# Substitutions in an antibody Fv against an HxlR-type protein

The target is an HxlR-type helix-turn-helix domain-containing protein from Bacilli, possibly a single domain of it. The site is mostly helical, with neighboring strands and loops.

Target sequence: MKSETENNCLTGDYGFENIERLVTMIGGKWKIQIIYHLSGNPNIRYGQLKRKIPEVSHKILSAQLKDLEKDKLILRIEHDEVVPRVEYLLTELGRSLLPVYEVFGNWCDENKHIFRRVEI

Starting Fv: VH: EVQLVQSGAEVKKPGASVKVSCKASGYTFTDSYMHWVRQAPGQGLEWIGGIDPAIDFTKYRRKFQGRVTMTADTSTSTVYMELSSLRSEDTAVYYCTRVDLTKIPTYFDYWGQGTLVTVSS VL: DVQVTQSPSSLSASVGDRVTITCRSSQSLKGRFTPDDLSWYLHKPGKAPQLLIYGASNRASGVPDRFSGSGSGTDFTLTISSLQPEDFATYYCLQYYFSLFTFGQGTKVEIK

Computed backbone of the complex, before any changes:
Amino acid sequence: MKSETENNCLTGDYGFENIERLVTMIGGKWKIQIIYHLSGNPNIRYGQLKRKIPEVSHKILSAQLKDLEKDKLILRIEHDEVVPRVEYLLTELGRSLLPVYEVFGNWCDENKHIFRRVEI
Amino acid sequence: EVQLVQSGAEVKKPGASVKVSCKASGYTFTDSYMHWVRQAPGQGLEWIGGIDPAIDFTKYRRKFQGRVTMTADTSTSTVYMELSSLRSEDTAVYYCTRVDLTKIPTYFDYWGQGTLVTVSS
Amino acid sequence: DVQVTQSPSSLSASVGDRVTITCRSSQSLKGRFTPDDLSWYLHKPGKAPQLLIYGASNRASGVPDRFSGSGSGTDFTLTISSLQPEDFATYYCLQYYFSLFTFGQGTKVEIK
Repeated sequence: MKSETENNCLTGDYGFENIERLVTMIGGKWKIQIIYHLSGNPNIRYGQLKRKIPEVSHKILSAQLKDLEKDKLILRIEHDEVVPRVEYLLTELGRSLLPVYEVFGNWCDENKHIFRRVEI
Repeated sequence: EVQLVQSGAEVKKPGASVKVSCKASGYTFTDSYMHWVRQAPGQGLEWIGGIDPAIDFTKYRRKFQGRVTMTADTSTSTVYMELSSLRSEDTAVYYCTRVDLTKIPTYFDYWGQGTLVTVSS
Repeated sequence: DVQVTQSPSSLSASVGDRVTITCRSSQSLKGRFTPDDLSWYLHKPGKAPQLLIYGASNRASGVPDRFSGSGSGTDFTLTISSLQPEDFATYYCLQYYFSLFTFGQGTKVEIK
């Protein structure tokens, strides 16, 4: 059957461009942790998120959040108060990616042995 | 309190377009995602698509892709759904409804009153 | 797209009866990152749909406690413990998965 939807991200002459962009959007050490904590803590404040990922620097966390906002996966809410209060939530687009992370988790669970080798 | 107020009933001929509005009040407009759902006579509820007004992002059910356009005007807290190339099968009551992005899980919490669109020759 | 199958498509019941409606998804809705994004709605002609249950089991504000939701993953149930005259309506489940909302086909609950 021919339709506009048969031309997906992994087939035909599109190659791997869209999947590579997705990997860039969600890849790296910190973005999965940010998305995970947002998935369980809607409307979280910056400081609360930092405390949930204590090993990330403020500089890196801020940059990661800006990247996620640019990719429309999170929304930054700035409240107009004397001391600015900044909160983050997943957009509907961001929420739609959670099943992808679930698959990653399941694959890791099935293959735990390959990760114990690395103790650097 | 949250309210979603829709524009009035429309009668259209096949091939025309219709634009239905939904004005939101009682909440921060950009903390929510607005969706459209319809029910044709004798049929179930059918999700059409939605718009995130904060990031100018739309997602449509594949069936409507190419015929539906959703837009938002943040200055008036109003979303619009335009459906083109109307057919008699598009006769339905059209509802706007919202998802509150400050809450988990994802569900439609408030609904507009509905707008009857009748497509007949 | 995810398939959402609701059963039965209709049923007849008397006031006071216990009514059970099921909703089955072709994809598991719950995991470590994904909450159960399954909700239940009541719809009467001439009125907007009304939220009953969200997150599979949470009763919405103002919804009588005779309504309860249960299930997880792929199989979900709406239960009305003692059917009242105002409960004769069509009931829908709604699933959110991968940016898509999918309604079940509906279950019409009629007076016997």

Numbering is sequential along each chain. Binder residues carry a VH or VL label, and unlabeled residues belong to the target. All structures and binding effects here are computed and would need confirming by experiment.

In the starting model, VH Y33, VH H35, VL Y96 and VL F101 gather around E92. The VH CDR3 loop reaches R95 and the stretch from S39 to N43. VL R32 pairs with E102 and D109, while VL F33 lies against I32, Y36, L98 and Y101. This Fv is the initial working design.

## VH K103G/T106I and VL Y97R/F98Y

This combination is predicted to be severely damaging and is dropped. In the working design, VH T106 and the VH K103 backbone hydrogen-bond to R95, and both VL aromatics rest on P99. The variant cannot be placed reliably on the target, so the cause remains open.

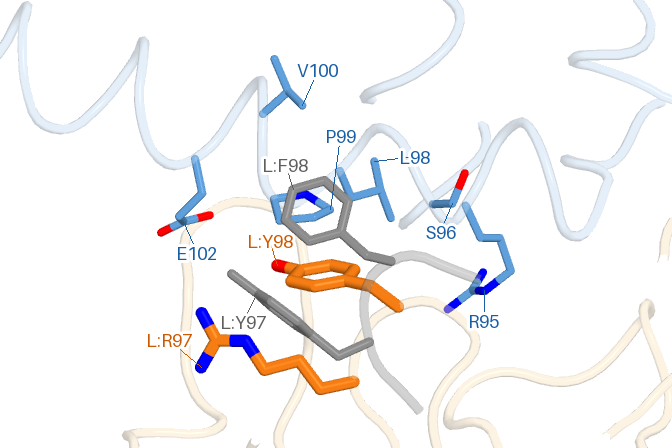
VL Y97R/F98Y, with old side chains in gray, new ones in orange, and target residues including P99, V100 and E102 in blue. These views use one predicted model apiece and draw its polar contacts as dashes; only those that persist from model to model count as bonds in the text.

## VH I104G

VH I104G gives a far poorer predicted binder. The isoleucine fits against S39, G40 and P42, whereas the glycine variant has no dependable binding geometry. Lost nonpolar surface and a more flexible loop are both plausible causes. Isoleucine stays.

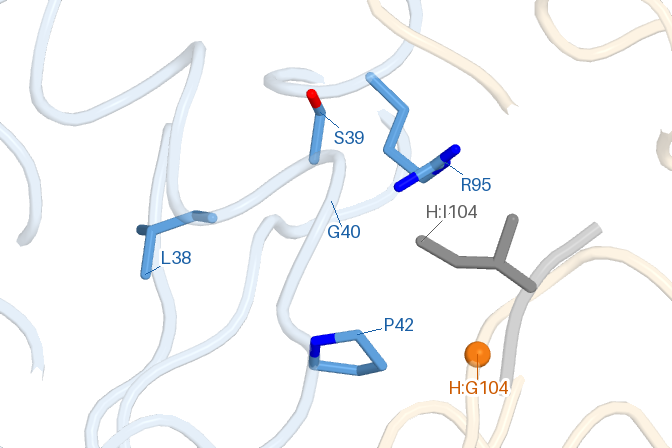
VH I104G beside target S39, G40 and P42.

## VH F57I/L101W/P105Q and VL F98V

Together these substitutions are predicted to be highly damaging, and none is kept. Beforehand, VH F57 meets L93, VH L101 meets L89, T91 and E92, VH P105 grazes R95, and VL F98 covers P99 and V100. No convincing complex emerges afterward. Reshaping so much nonpolar surface may spoil the fit.

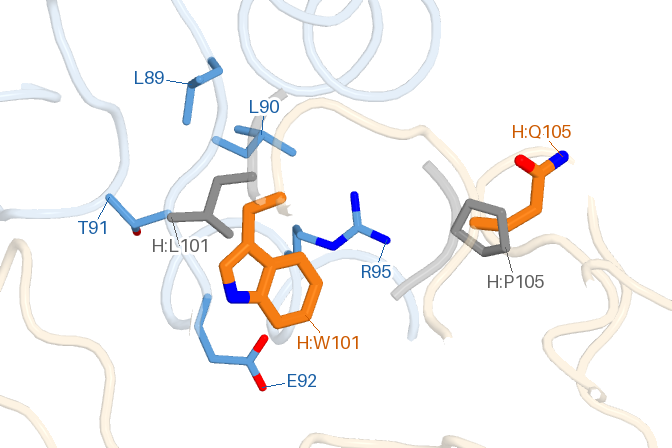
VH L101W/P105Q near target L89, T91, E92 and R95.

## VH T102P and VL F98Y/S99T/F101Y

The variant is a poorer predicted binder and is set aside. The original residues touch N43 through VH T102, P99 and V100 through VL F98, S96 through VL S99, and E92 through VL F101. Their replacements are positioned too uncertainly to explain the decline.

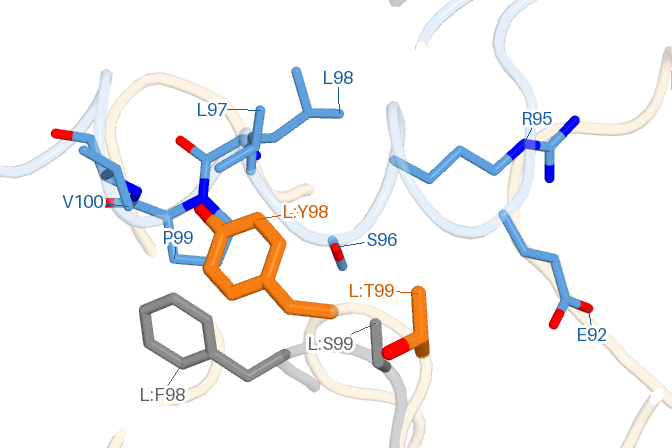
VL F98Y/S99T, overlaid on the earlier design's pose, near target S96, P99 and V100.

## VH T106V

VH T106V is predicted to be tolerated, with essentially no change. Valine resembles threonine in shape but lacks the hydroxyl that bonds to R95. Contacts from VH L101 to E92 and VH I104 to S39 also lapse. The hydrogen bond appears dispensable here, but the working design keeps threonine.

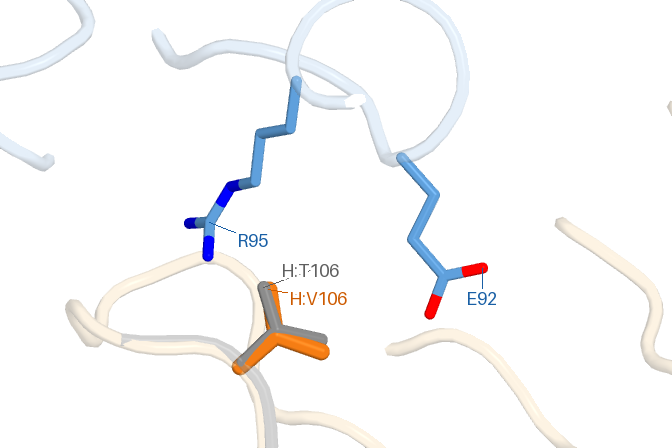
VH T106V with target E92 and R95.

## VH D31M/Y33H and VL Y96F

This set is predicted to be advantageous and enters the working design. VH M31 settles against I77, which aspartate hardly reaches, and VH H33 adds a hydrogen bond to E92. VL F96 gives up a bond to the E92 backbone and leans on R95 and S96. Elsewhere, VH V99 gains contact with E92, while VH I55 loses T91 and VH I104 loses G40. A longer, nonpolar side chain plausibly suits I77, although no substitution is tested separately.

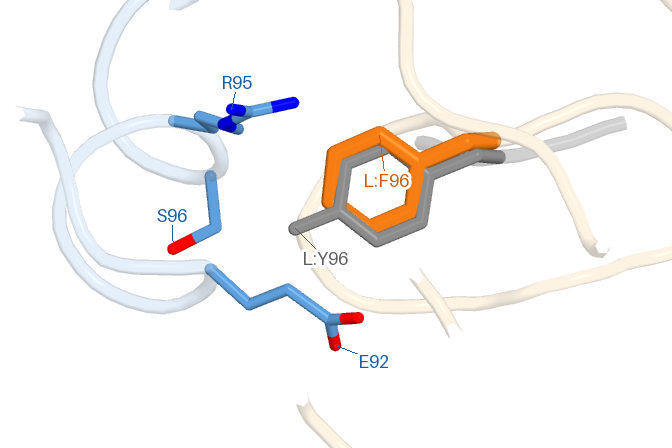
VL Y96F beside target E92, R95 and S96.

## VL F98N

A much poorer predicted binder results from VL F98N, so phenylalanine remains. Its ring covers P99 and V100, and the variant lacks a reliable pose. In this background, small, polar asparagine may cover that hydrophobic patch inadequately.

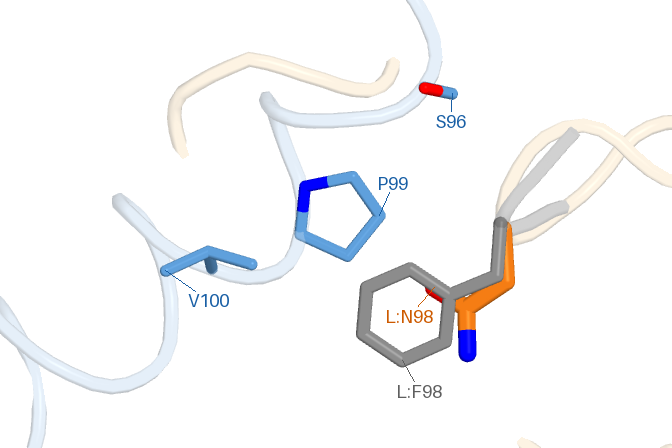
VL F98N, superimposed on the earlier design's pose, near target S96, P99 and V100.

## VH D52Q

VH D52Q makes a better predicted binder and is carried forward. Aspartate only brushes T91, while the longer glutamine rests against it. Removing a negative charge near E92 may also help.

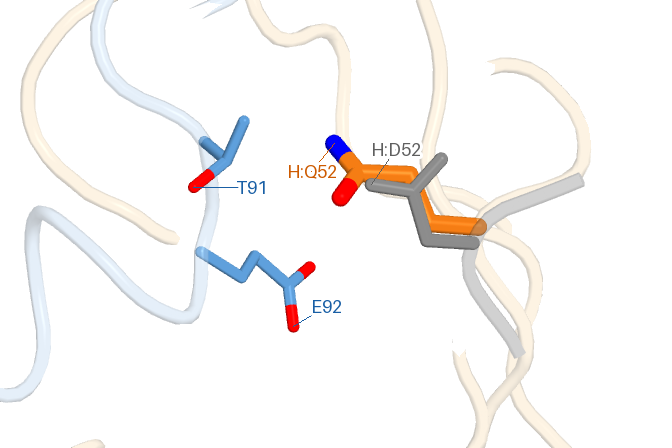
VH D52Q next to target T91 and E92.

## VH V99A and VL F98Y/S99T/F101Y

These substitutions are predicted to be strongly damaging and are discarded. VH A99 no longer reaches E92, and VL Y98 keeps P99 but loses V100. VL T99 gains packing against S96 as VL F96 loses it. VL Y101 adds a hydrogen bond to E92, which apparently cannot offset the other changes.

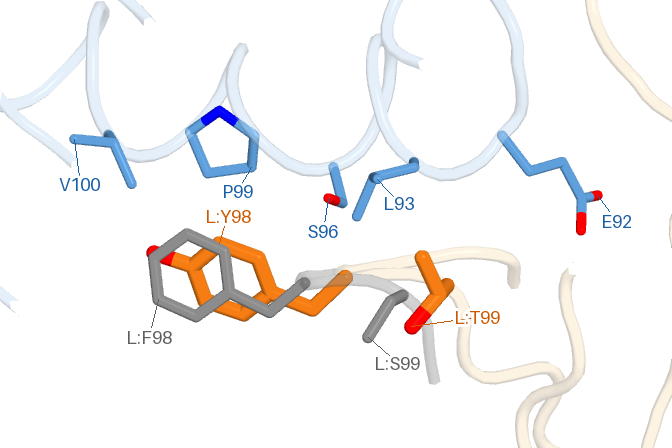
VL F98Y/S99T facing target S96, P99 and V100.

## VH T30V/F57Y and VL T34L/S99R

The result is a poorer predicted binder, leaving the working design unchanged. VL L34 adds packing against P99 and E102 but loses a backbone hydrogen bond to E102. The other substituted positions keep similar contacts. VH K59 gains a salt bridge to E92, while VL R32 loses its own to E102, suggesting that disruption around E102 contributes.

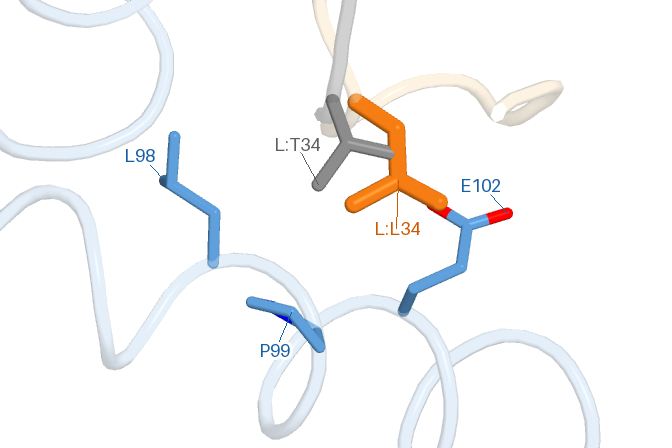
VL T34L with target L98, P99 and E102.

## VH Q52H/V99K/D100Y

This trio is predicted to be very damaging and is not retained. In the working design, VH Q52 meets T91, VH V99 meets E92, and VH D100 skims R95. Lysine could in principle pair with E92, but the variant yields no trustworthy arrangement from which to judge its contacts.

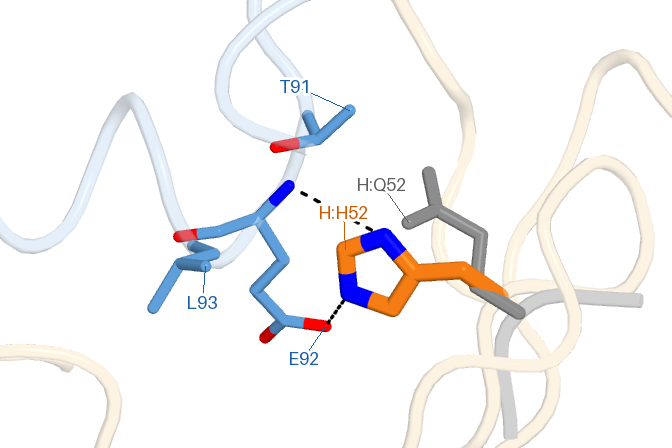
VH Q52H near target T91, E92 and L93.

## VH I55L and VL T34V/F96M

This variant is a poorer predicted binder and is also dropped. VH L55 trades T91 for L75 and loses a backbone hydrogen bond to K72. VL V34 gains P99 but loses its backbone bond to E102. VL M96 only grazes R95, where phenylalanine lies against both R95 and S96. Any of these losses could matter.

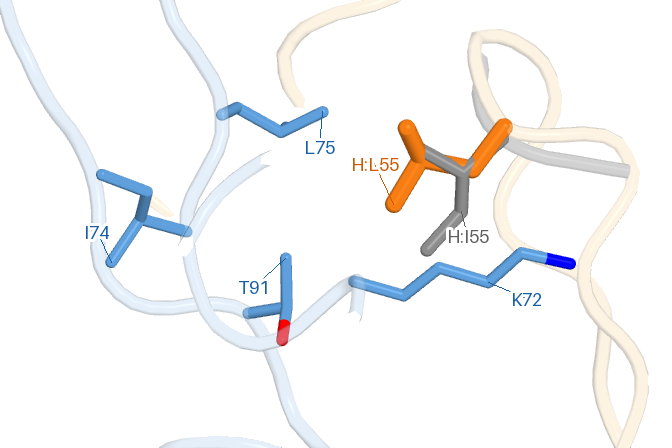
VH I55L among target K72, L75 and T91.

## VH Q52H/V99K/L101H/T102W

These changes give a far poorer predicted binder, and the working design stands. They replace side chains that contact L89, T91 and E92, and put a bulky ring where VH T102 lightly touches P42, N43 and L89. Crowding is possible, but the modelled complex is too uncertain to show it.

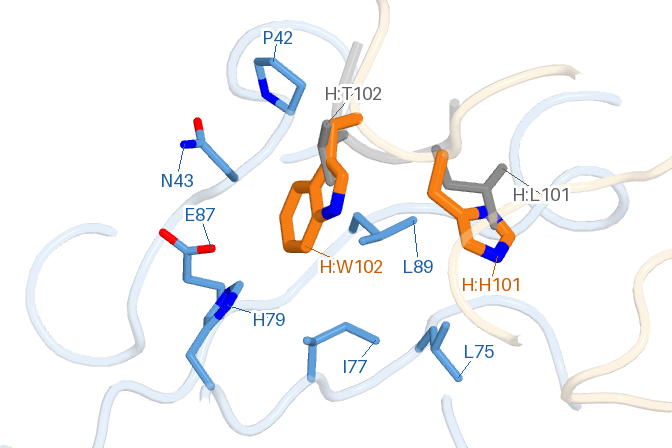
VH L101H/T102W near target P42, N43 and L89.

## VH H35Y/V99Y and VL F33Y

The three tyrosines are predicted to be severely damaging and are left out. VH Y35 still bonds to E92, and VH Y99 bonds to R95, but the backbone bonds from VH L101 and VH K103 to R95 disappear. VL Y33 loses contacts including I32 and S39, and VL R32 loses its E102 salt bridge. The added bulk may displace both loops.

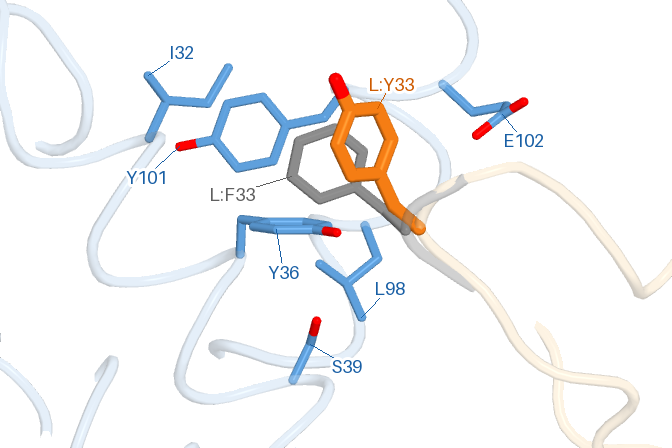
VL F33Y among target I32, Y36, L98 and Y101.

## VH M31R/H33Y and VL F96Y/F98N

This combination is predicted to be advantageous and becomes the working design. VH R31 maintains contact with I77, probably through its aliphatic stem. Two starting tyrosines return: VH Y33 touches E92 without histidine's hydrogen bond, and VL Y96 now bonds to both E92 and R95. VL N98 keeps P99 but loses V100.

Nearby, VH Q52 gains a bond to the E92 backbone and VH F57 packs against E92, while VH H35 and VH V99 lose their E92 contacts. VH L101 exchanges its backbone bond to R95 for packing. Since VL F98N alone is predicted to be very damaging in an earlier background, its effect seems to depend on its neighbors.

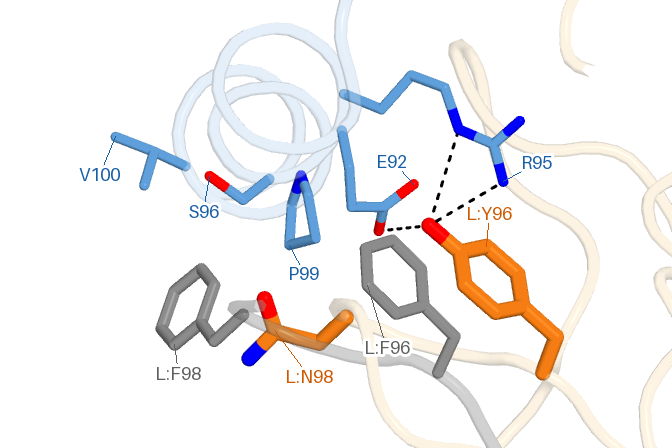
VL F96Y/F98N with target E92, R95, P99 and V100.

## The resulting design

This last variant is the best overall, differing from the start by VH D31R/D52Q and VL F98N. It is a far better predicted binder than the starting Fv, with moderate confidence in its modelled interface.

Final Fv: VH: EVQLVQSGAEVKKPGASVKVSCKASGYTFTRSYMHWVRQAPGQGLEWIGGIQPAIDFTKYRRKFQGRVTMTADTSTSTVYMELSSLRSEDTAVYYCTRVDLTKIPTYFDYWGQGTLVTVSS VL: DVQVTQSPSSLSASVGDRVTITCRSSQSLKGRFTPDDLSWYLHKPGKAPQLLIYGASNRASGVPDRFSGSGSGTDFTLTISSLQPEDFATYYCLQYYNSLFTFGQGTKVEIK

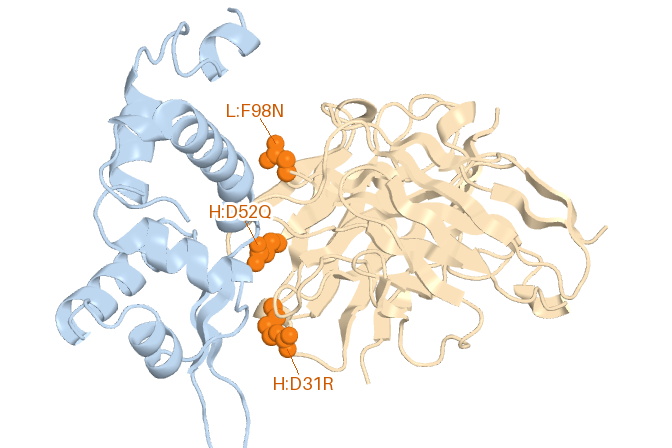
The final complex, with the target in pale blue, the binder in pale orange, and side chains that differ from the start as orange spheres.

## What the predictions favor

Around T91, E92 and R95, the predictions favor close packing with neutral hydrogen-bonding groups. Glutamine in place of aspartate at VH 52 is the only gain isolated by a single substitution. Aromatic rings suit VH 33 and VL 96, and both sets predicted to be advantageous put a long side chain, methionine or arginine, at VH 31 against I77.

Farther along the helix, the favored designs keep VL R32 against acidic E102 and D109, and VL F33 against Y36, L98 and Y101. They also retain hydrophobic side chains at VH I55, VH F57, VH L101 and VH I104. The hydroxyl of VH T106 appears optional.

The predictions argue against glycine at VH 104 and against assuming that VL N98 transfers between backgrounds. Every variant replacing VH V99 or carrying VL F98Y is a poorer predicted binder, though always alongside other substitutions. An added hydrogen bond or salt bridge is best avoided when it comes at the cost of established contacts around E92, R95 and E102.